Reading a nanobody interface on a DUF1653 protein

The surface this nanobody covers is made of the target's proline-rich N-terminal loop, a neighbouring stretch of loop and strand, and the edge of a helix. The target is a DUF1653 domain-containing protein from Xanthomonadaceae.

Target sequence: MDHLPPLPSLALGQYRHFKGGRYEVLGVVRSSETLEPLVLYRPLDSDIGMWVRPYAMFVEQVEVKGIERPRFEFVE

Starting nanobody: QVQLQESGGGLVQAGGSLRLSCAASGTISSINAMGWYRQAPGKEREFVATIYSGGLTVYADSVKGRFTISRDNAKNTVYLQMNSLKPEDTAVYYCAVFKAGERLTSYWGQGTQVTVSS

Every structure and every effect on binding here comes from computer prediction, and none from measurement. Residues are numbered sequentially along each chain, without an antibody numbering scheme. Substitutions are always in the binder, and each trial builds on the running best, initially the starting nanobody.

Trial 1. In the binder's CDR2, Tyr52 lies against target Leu35, Glu36 and Pro37, and Leu56 against target Pro37 and Tyr55. Will p.Tyr52Leu + p.Leu56Tyr let the binder engage the target more strongly?

Prediction: No, far less strongly. The complex cannot be modelled reliably, so there are no new contacts to inspect. Swapping the two side chains preserves composition, but ring and branched chain are probably not interchangeable here.

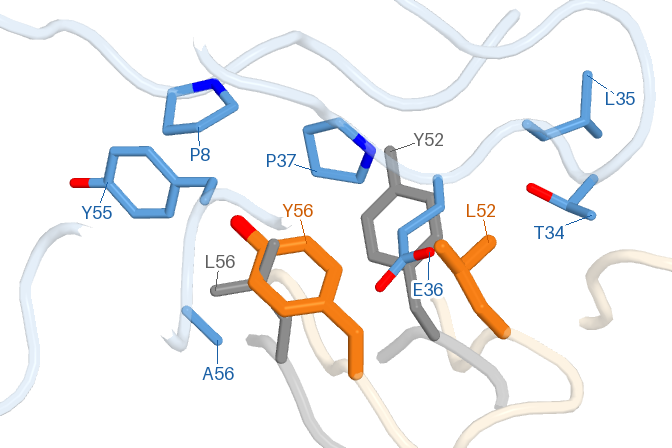
p.Tyr52Leu + p.Leu56Tyr near target Leu35, Pro37 and Tyr55, with old side chains gray, new ones orange and target residues blue. Only one of the repeated predictions is pictured each time, with dashes for its possible hydrogen bonds; some don't hold up in repeat predictions, and the text doesn't count them.

Trial 2. Binder Val58 in CDR2 touches target Pro8, while Phe98 in CDR3 covers target His3, Leu4 and Pro5. How does p.Val58Tyr + p.Phe98Leu alter the interaction?

Prediction: It is diminished. Tyr58 spreads across target Pro6, Leu7 and Pro8, but Leu98 trades target His3 for Leu35, and binder Leu56 loses target Tyr55. These losses may outweigh the wider reach at 58.

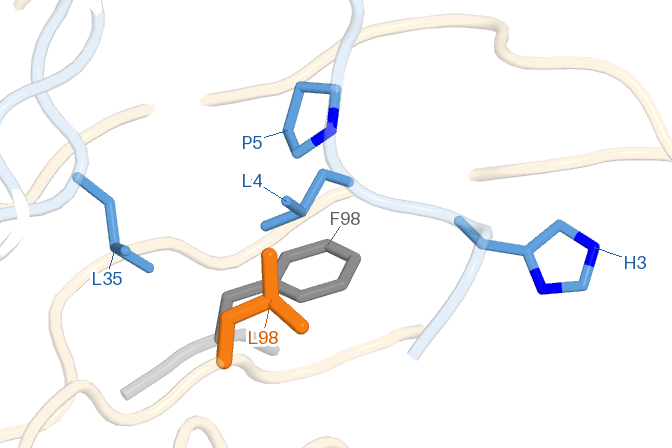
p.Phe98Leu beside target His3, Leu4, Pro5 and Leu35.

Trial 3. Binder Tyr52 and Leu56 flank target Pro37. Is p.Tyr52Ser + p.Leu56Ala an improvement or a regression in binding?

Prediction: A regression. No dependable placement of the binder emerges. Both side chains shrink, which probably leaves too little nonpolar surface to cover the proline.

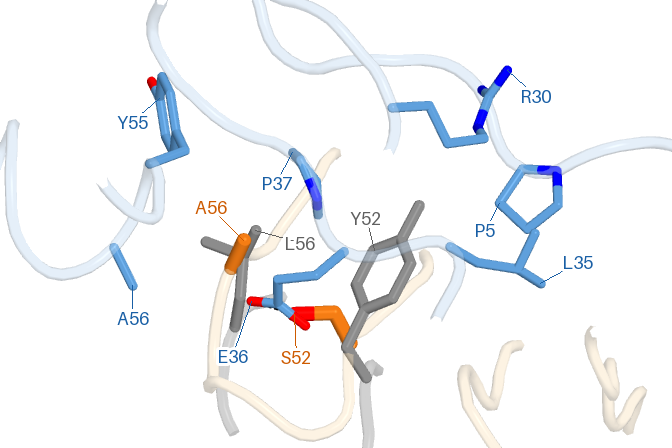
p.Tyr52Ser + p.Leu56Ala around target Leu35, Pro37 and Tyr55.

Trial 4. In CDR3, Phe98 meets target His3 through Pro5, Lys99 grazes target Leu35, and Leu104 contacts target Leu4 and Leu35. How does p.Phe98Arg + p.Lys99Gly + p.Leu104Lys compare with the running best?

Prediction: It probably underperforms by a wide margin. The binding geometry is uncertain. Charges facing leucines would be costly to bury, and glycine may loosen the loop.

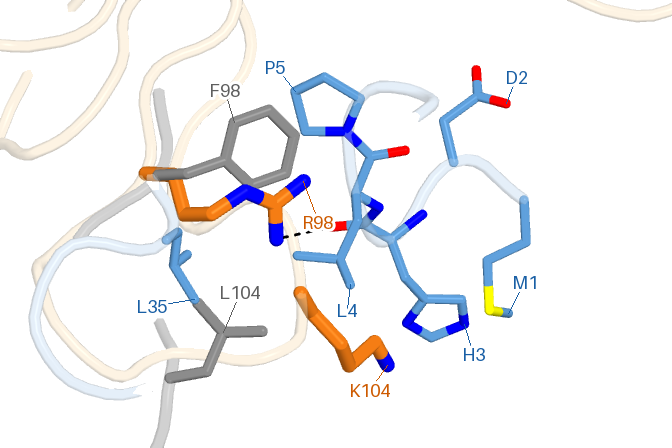
p.Phe98Arg + p.Leu104Lys near target His3, Leu4, Pro5 and Leu35.

Trial 5. In CDR2, Thr50 rests on target Pro5, and Gly54 makes no lasting contact. Following p.Thr50Val + p.Gly54Ser, how does the binder fare?

Prediction: It binds better. Val50 still rests on target Pro5, Ser54 forms a hydrogen bond with target Glu36, and binder Leu104 now reaches target Met1. Valine replaces a hydroxyl with a methyl beside a nonpolar ring, while serine offers a donor to an acidic residue, so either could help. Both are carried forward in the new running best.

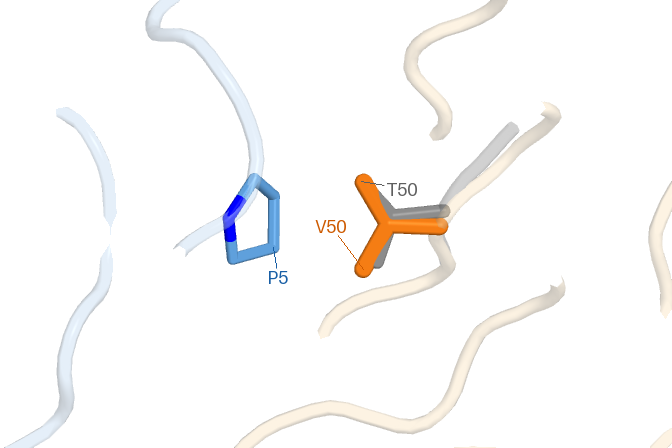
p.Thr50Val against target Pro5.

Trial 6. Binder Asn32 in CDR1 hydrogen-bonds to the backbone of target Thr34 and touches Leu35. Binder Lys99 skims that leucine, and Leu104 meets target Met1, Leu4 and Leu35. Does p.Asn32Asp + p.Lys99Arg + p.Leu104Pro improve recognition?

Prediction: No, recognition worsens. Asp32 stays in contact without the hydrogen bond, and Arg99 remains peripheral. Pro104 loses target Leu35, and binder Leu56 loses target Tyr55. Thinner nonpolar cover may contribute, as may an added acid near an acidic loop.

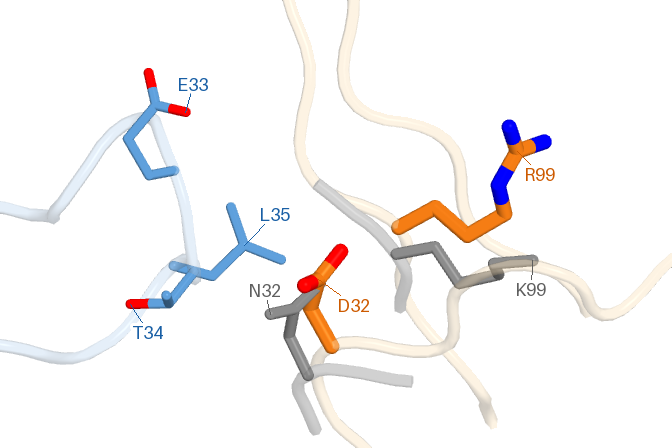
p.Asn32Asp + p.Lys99Arg beside target Glu33, Thr34 and Leu35.

Trial 7. Binder Tyr52, Ala100 in CDR3 and Leu104 all touch target Leu35, with the alanine also against target Glu33 and Thr34. Will p.Tyr52Arg + p.Ala100Thr + p.Leu104Met strengthen engagement?

Prediction: No, engagement is much weaker. The model cannot place the binder with confidence. Arginine might seem a partner for target Glu36, but changing three neighbours of Leu35 plausibly spoils a close fit.

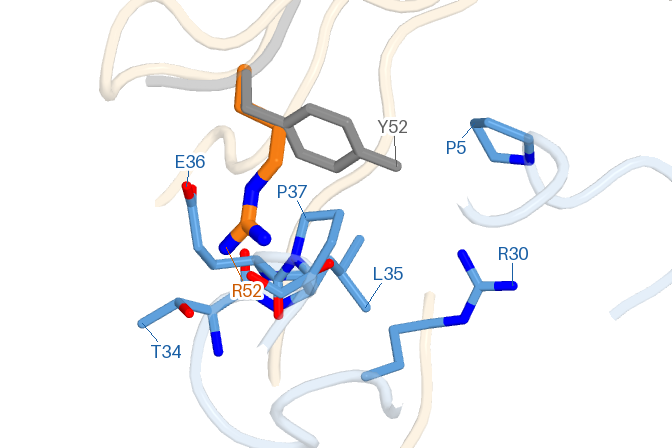
p.Tyr52Arg, laid onto the earlier design's pose, near target Leu35, Glu36 and Pro37.

Trial 8. Binder Phe98 and Leu104 together cover target Met1, His3, Leu4, Pro5 and Leu35, while Gly101 in CDR3 brushes target Ser32. What does p.Phe98Asp + p.Gly101Leu + p.Leu104Val do to the interaction?

Prediction: It is greatly diminished. Asp98 retains only target Leu4, Val104 loses target Met1, and Leu101 finds no stable partner. Binder Ala100 also parts from target Glu33. A short, charged side chain is probably a poor cover for this largely nonpolar patch.

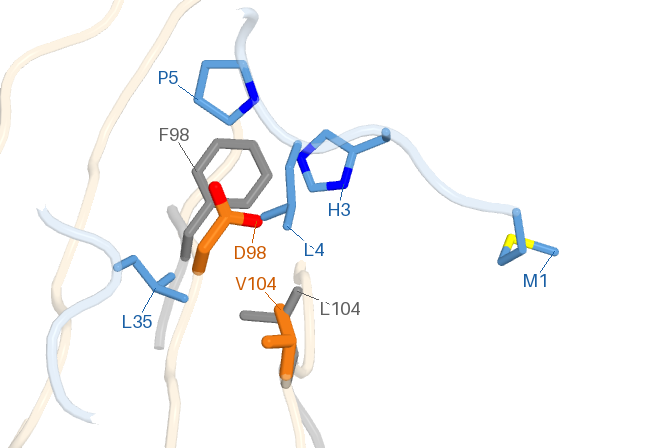
p.Phe98Asp + p.Leu104Val facing target Met1, His3, Leu4 and Pro5.

Trial 9. Binder Tyr52 spans target Leu35 through Pro37, and Ser54 hydrogen-bonds to target Glu36. Is p.Tyr52Phe + p.Ser54Tyr a step forward or back for binding?

Prediction: A large step back. No trustworthy arrangement is found. Removing the hydroxyl at 52 and adding bulk at 54 are both possible causes, and this trial cannot separate them.

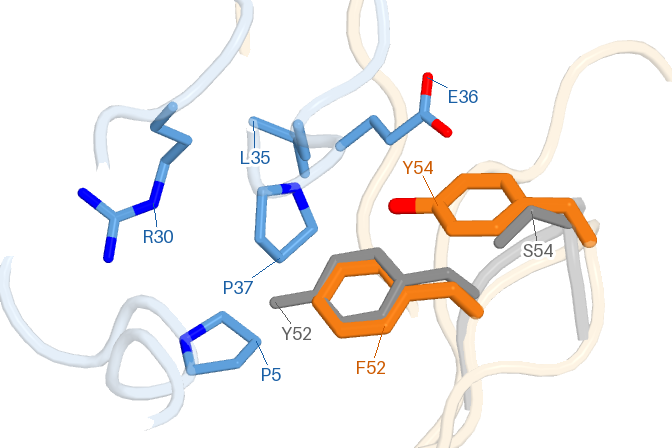
p.Tyr52Phe + p.Ser54Tyr near target Arg30, Glu36 and Pro37.

Trial 10. Binder Tyr52 contacts target Leu35 through Pro37, and Ala100 contacts target Glu33 through Leu35. How does p.Tyr52Ser + p.Ala100Pro measure up to the running best?

Prediction: It probably falls far short. How the chains meet is unresolved. Serine cannot supply a ring's broad surface, and proline may force CDR3 into a different shape.

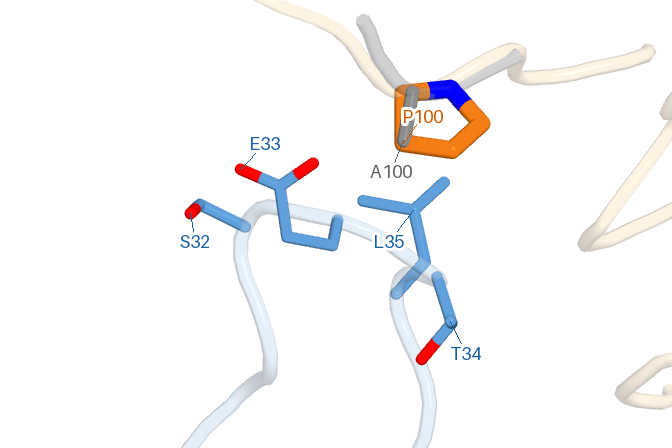
p.Ala100Pro beside target Glu33, Thr34 and Leu35.

Trial 11. Binder Tyr52 and Ser54 share target Glu36, while Leu104 touches target Met1, Leu4 and Leu35. After p.Tyr52Gly + p.Ser54Thr + p.Leu104Arg, how well does the binder hold on?

Prediction: It binds far worse. Gly52 makes no persistent contact, Thr54 only skirts target Glu36, and Arg104 just reaches target Asp2. In the binder's framework, Tyr37 loses its hydrogen bond to the backbone of target His3, and Phe47 loses target Pro5. The whole interface appears to loosen.

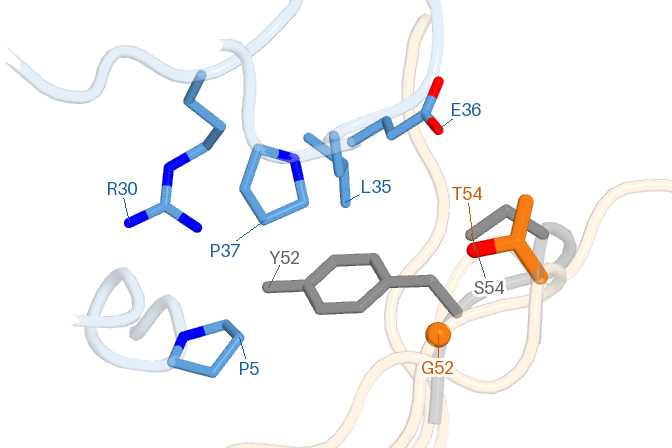
p.Tyr52Gly + p.Ser54Thr opposite target Leu35, Glu36 and Pro37.

Trial 12. Binder Tyr52 and Ser54 sit at target Glu36, and Phe98 lies over target His3 through Pro5. Does p.Tyr52Glu + p.Ser54Val + p.Phe98Tyr confer improved recognition?

Prediction: No, recognition worsens sharply. The modelled position is unreliable. Glu52 could repel target Glu36, and valine's side chain cannot donate a hydrogen bond. The effect of tyrosine at 98 remains unknown.

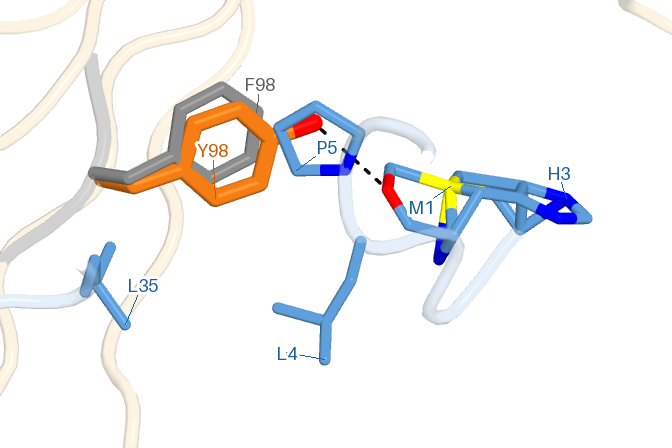
p.Phe98Tyr near target His3, Leu4 and Pro5.

Trial 13. Binder Ser54 bonds to target Glu36, Val58 touches target Pro8, and Ala100 lines target Glu33 through Leu35. Will p.Ser54Leu + p.Val58Thr + p.Ala100Ser give a stronger hold?

Prediction: No, a weaker one. Ser100 gains a hydrogen bond to the backbone of target Glu33, but Leu54 only leans on Glu36, and Thr58 scarcely meets Pro6 and Pro8. Binder Asn32 loses its backbone bond, and Leu104 loses target Met1. The new bond apparently cannot repay these losses.

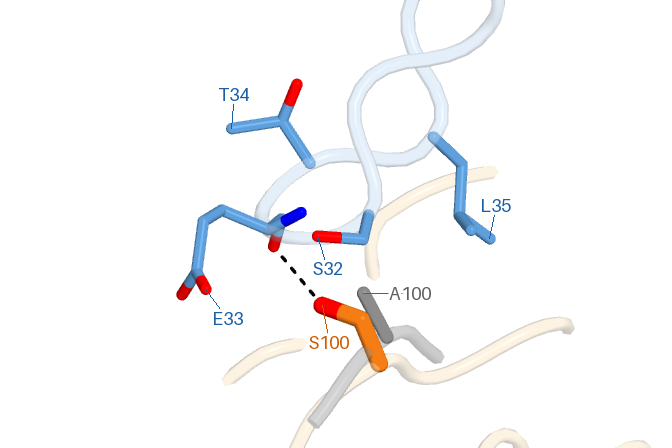
p.Ala100Ser alongside target Glu33, Thr34 and Leu35.

Trial 14. Binder Val50 sits on target Pro5, and Tyr52 on target Leu35, Glu36 and Pro37. How does p.Val50Pro + p.Tyr52Phe change the interaction?

Prediction: It is greatly diminished. Pro50 keeps target Pro5. Phe52 also touches that proline and retains Leu35 and Pro37, but leaves Glu36, while binder Phe47 loses target Pro5. Proline may distort the binder's strand, or the tyrosine hydroxyl may matter; these modest contact changes do not settle which.

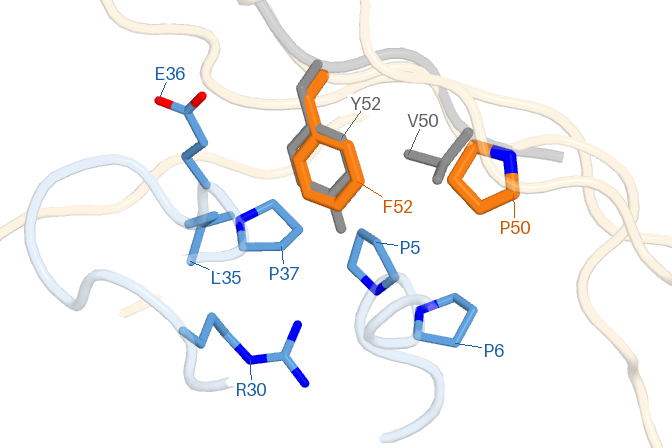
p.Val50Pro + p.Tyr52Phe near target Pro5, Leu35, Glu36 and Pro37.

Trial 15. Binder Tyr52 and Leu56 cover target Leu35 through Pro37 and Tyr55, while Lys99 lightly touches target Leu35. Is p.Tyr52Gly + p.Leu56Met + p.Lys99Arg an improvement or a regression?

Prediction: A large regression. No convincing complex emerges. The other two changes are fairly conservative, which makes removal of the ring at 52 the likeliest cause, though it is not tested alone.

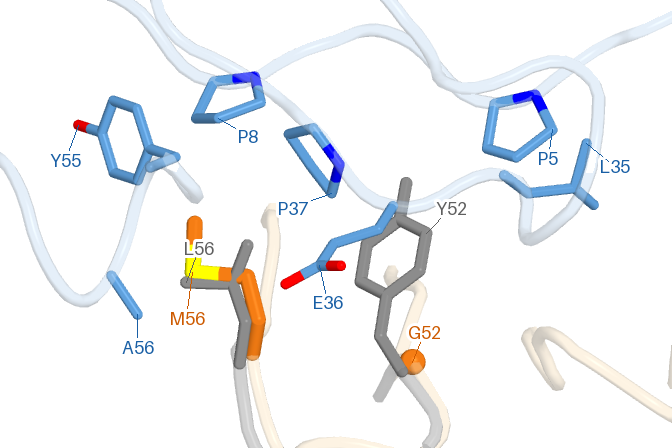
p.Tyr52Gly + p.Leu56Met around target Leu35, Pro37 and Tyr55.

Trial 16. Binder Met34 in CDR1 has no regular target contact, Leu56 touches target Pro37 and Tyr55, and Val58 touches target Pro8. How does p.Met34Ser + p.Leu56Phe + p.Val58Phe compare with the running best?

Prediction: It probably outperforms it. Phe56 adds target Ala56, and Phe58 extends across target Pro6, Leu7 and Pro8. Ser34 stays out of contact, and binder Asn32 loses its hydrogen bond. Aromatic faces pack well against prolines, a plausible source of the gain. Tyr58 had the same reach in trial 2, but came with the loss of Phe98. All three substitutions are carried forward.

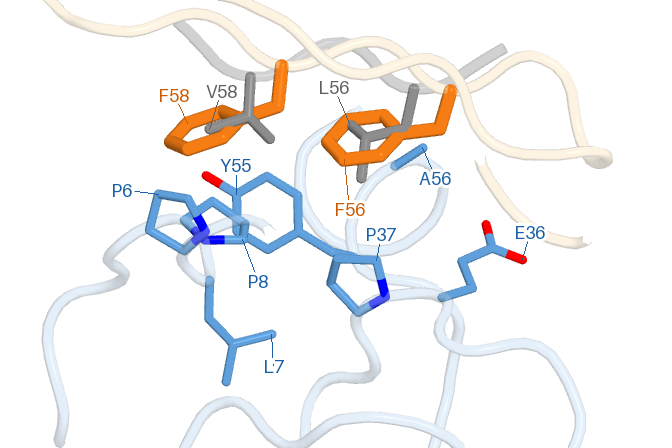
p.Leu56Phe + p.Val58Phe against target Pro6 through Pro8, Pro37, Tyr55 and Ala56.

Trial 17. Binder Ile31 in CDR1 has no sustained contact, Val50 meets target Pro5, and Phe58 covers target Pro6 through Pro8. Following p.Ile31Ala + p.Val50Thr + p.Phe58Val, how does binding compare with the running best?

Prediction: It is far worse. Ala31 remains out of contact and Thr50 keeps target Pro5, but Val58 only grazes Pro6 and Pro8. A smaller, more polar cover probably suits this run of prolines less well.

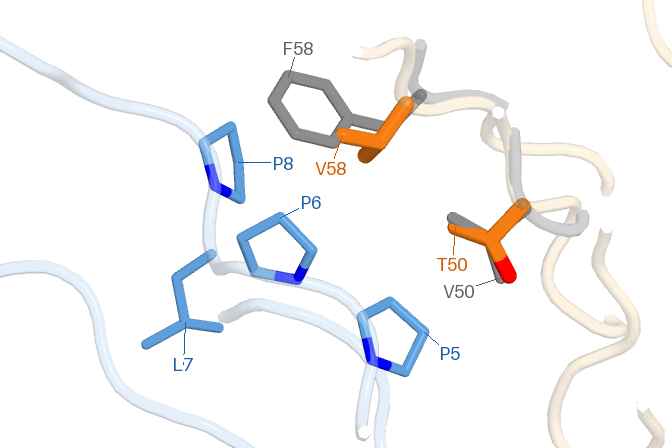
p.Val50Thr + p.Phe58Val along target Pro5, Pro6, Leu7 and Pro8.

Trial 18. Binder Ile31 has no steady partner, Phe56 contacts target Pro37, Tyr55 and Ala56, and Phe58 contacts target Pro6 through Pro8. Does p.Ile31Ala + p.Phe56Leu + p.Phe58Val improve recognition?

Prediction: No, recognition worsens. Ala31 gains no contact and Leu56 keeps the same partners, but Val58 retains only target Pro8. Binder Asn32 regains its hydrogen bond without rescuing the design. This trial and trial 17 both point to the ring at 58, although both also change Ile31.

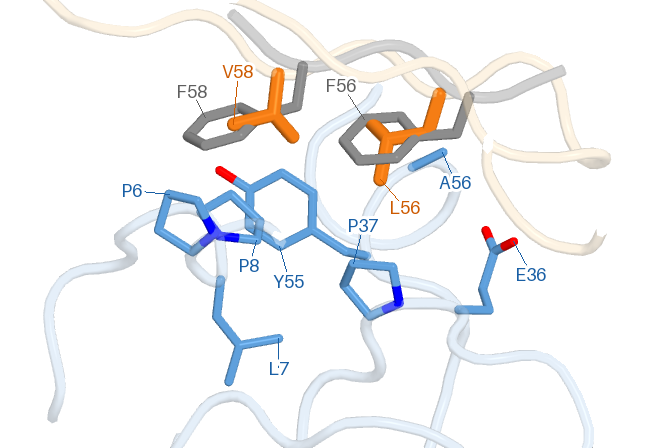
p.Phe56Leu + p.Phe58Val near target Pro6 through Pro8, Pro37 and Tyr55.

The best design overall comes from trial 16 and carries p.Met34Ser + p.Thr50Val + p.Gly54Ser + p.Leu56Phe + p.Val58Phe. It is predicted to bind far better than the starting nanobody, with moderate confidence in the modelled interface.

Final nanobody: QVQLQESGGGLVQAGGSLRLSCAASGTISSINASGWYRQAPGKEREFVAVIYSSGFTFYADSVKGRFTISRDNAKNTVYLQMNSLKPEDTAVYYCAVFKAGERLTSYWGQGTQVTVSS

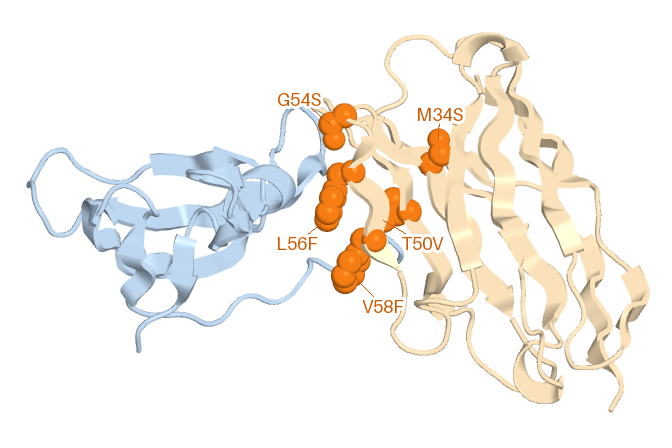
The whole final complex, with the target pale blue, the binder pale orange and side chains that differ from the start as orange spheres.

What, then, does this target want? The predictions favor broad nonpolar cover of its N-terminal loop. Binder Phe98 and Leu104 cover target Met1, His3, Leu4, Pro5 and Leu35, while Val50 and Phe58 follow the run from Pro5 to Pro8. Framework Tyr37, Phe47 and Trp108 support this contact, though they are never varied.

Around target Leu35, Glu36 and Pro37, the predictions favor tyrosine at binder position 52, a small hydrogen-bond donor at 54, and phenylalanine at 56 reaching toward the helix. Alanine at 100 remains the favored neighbour of target Glu33 and Leu35. The Asn32 hydrogen bond appears dispensable, and the contacts show no role for Ser34.

The predictions argue against replacing Tyr52, putting charge at 98 or 104, shrinking Phe58, enlarging Ser54, or introducing proline at 50, 100 or 104. Because every trial combines substitutions, these preferences are inferred from patterns, and no single substitution's effect is isolated.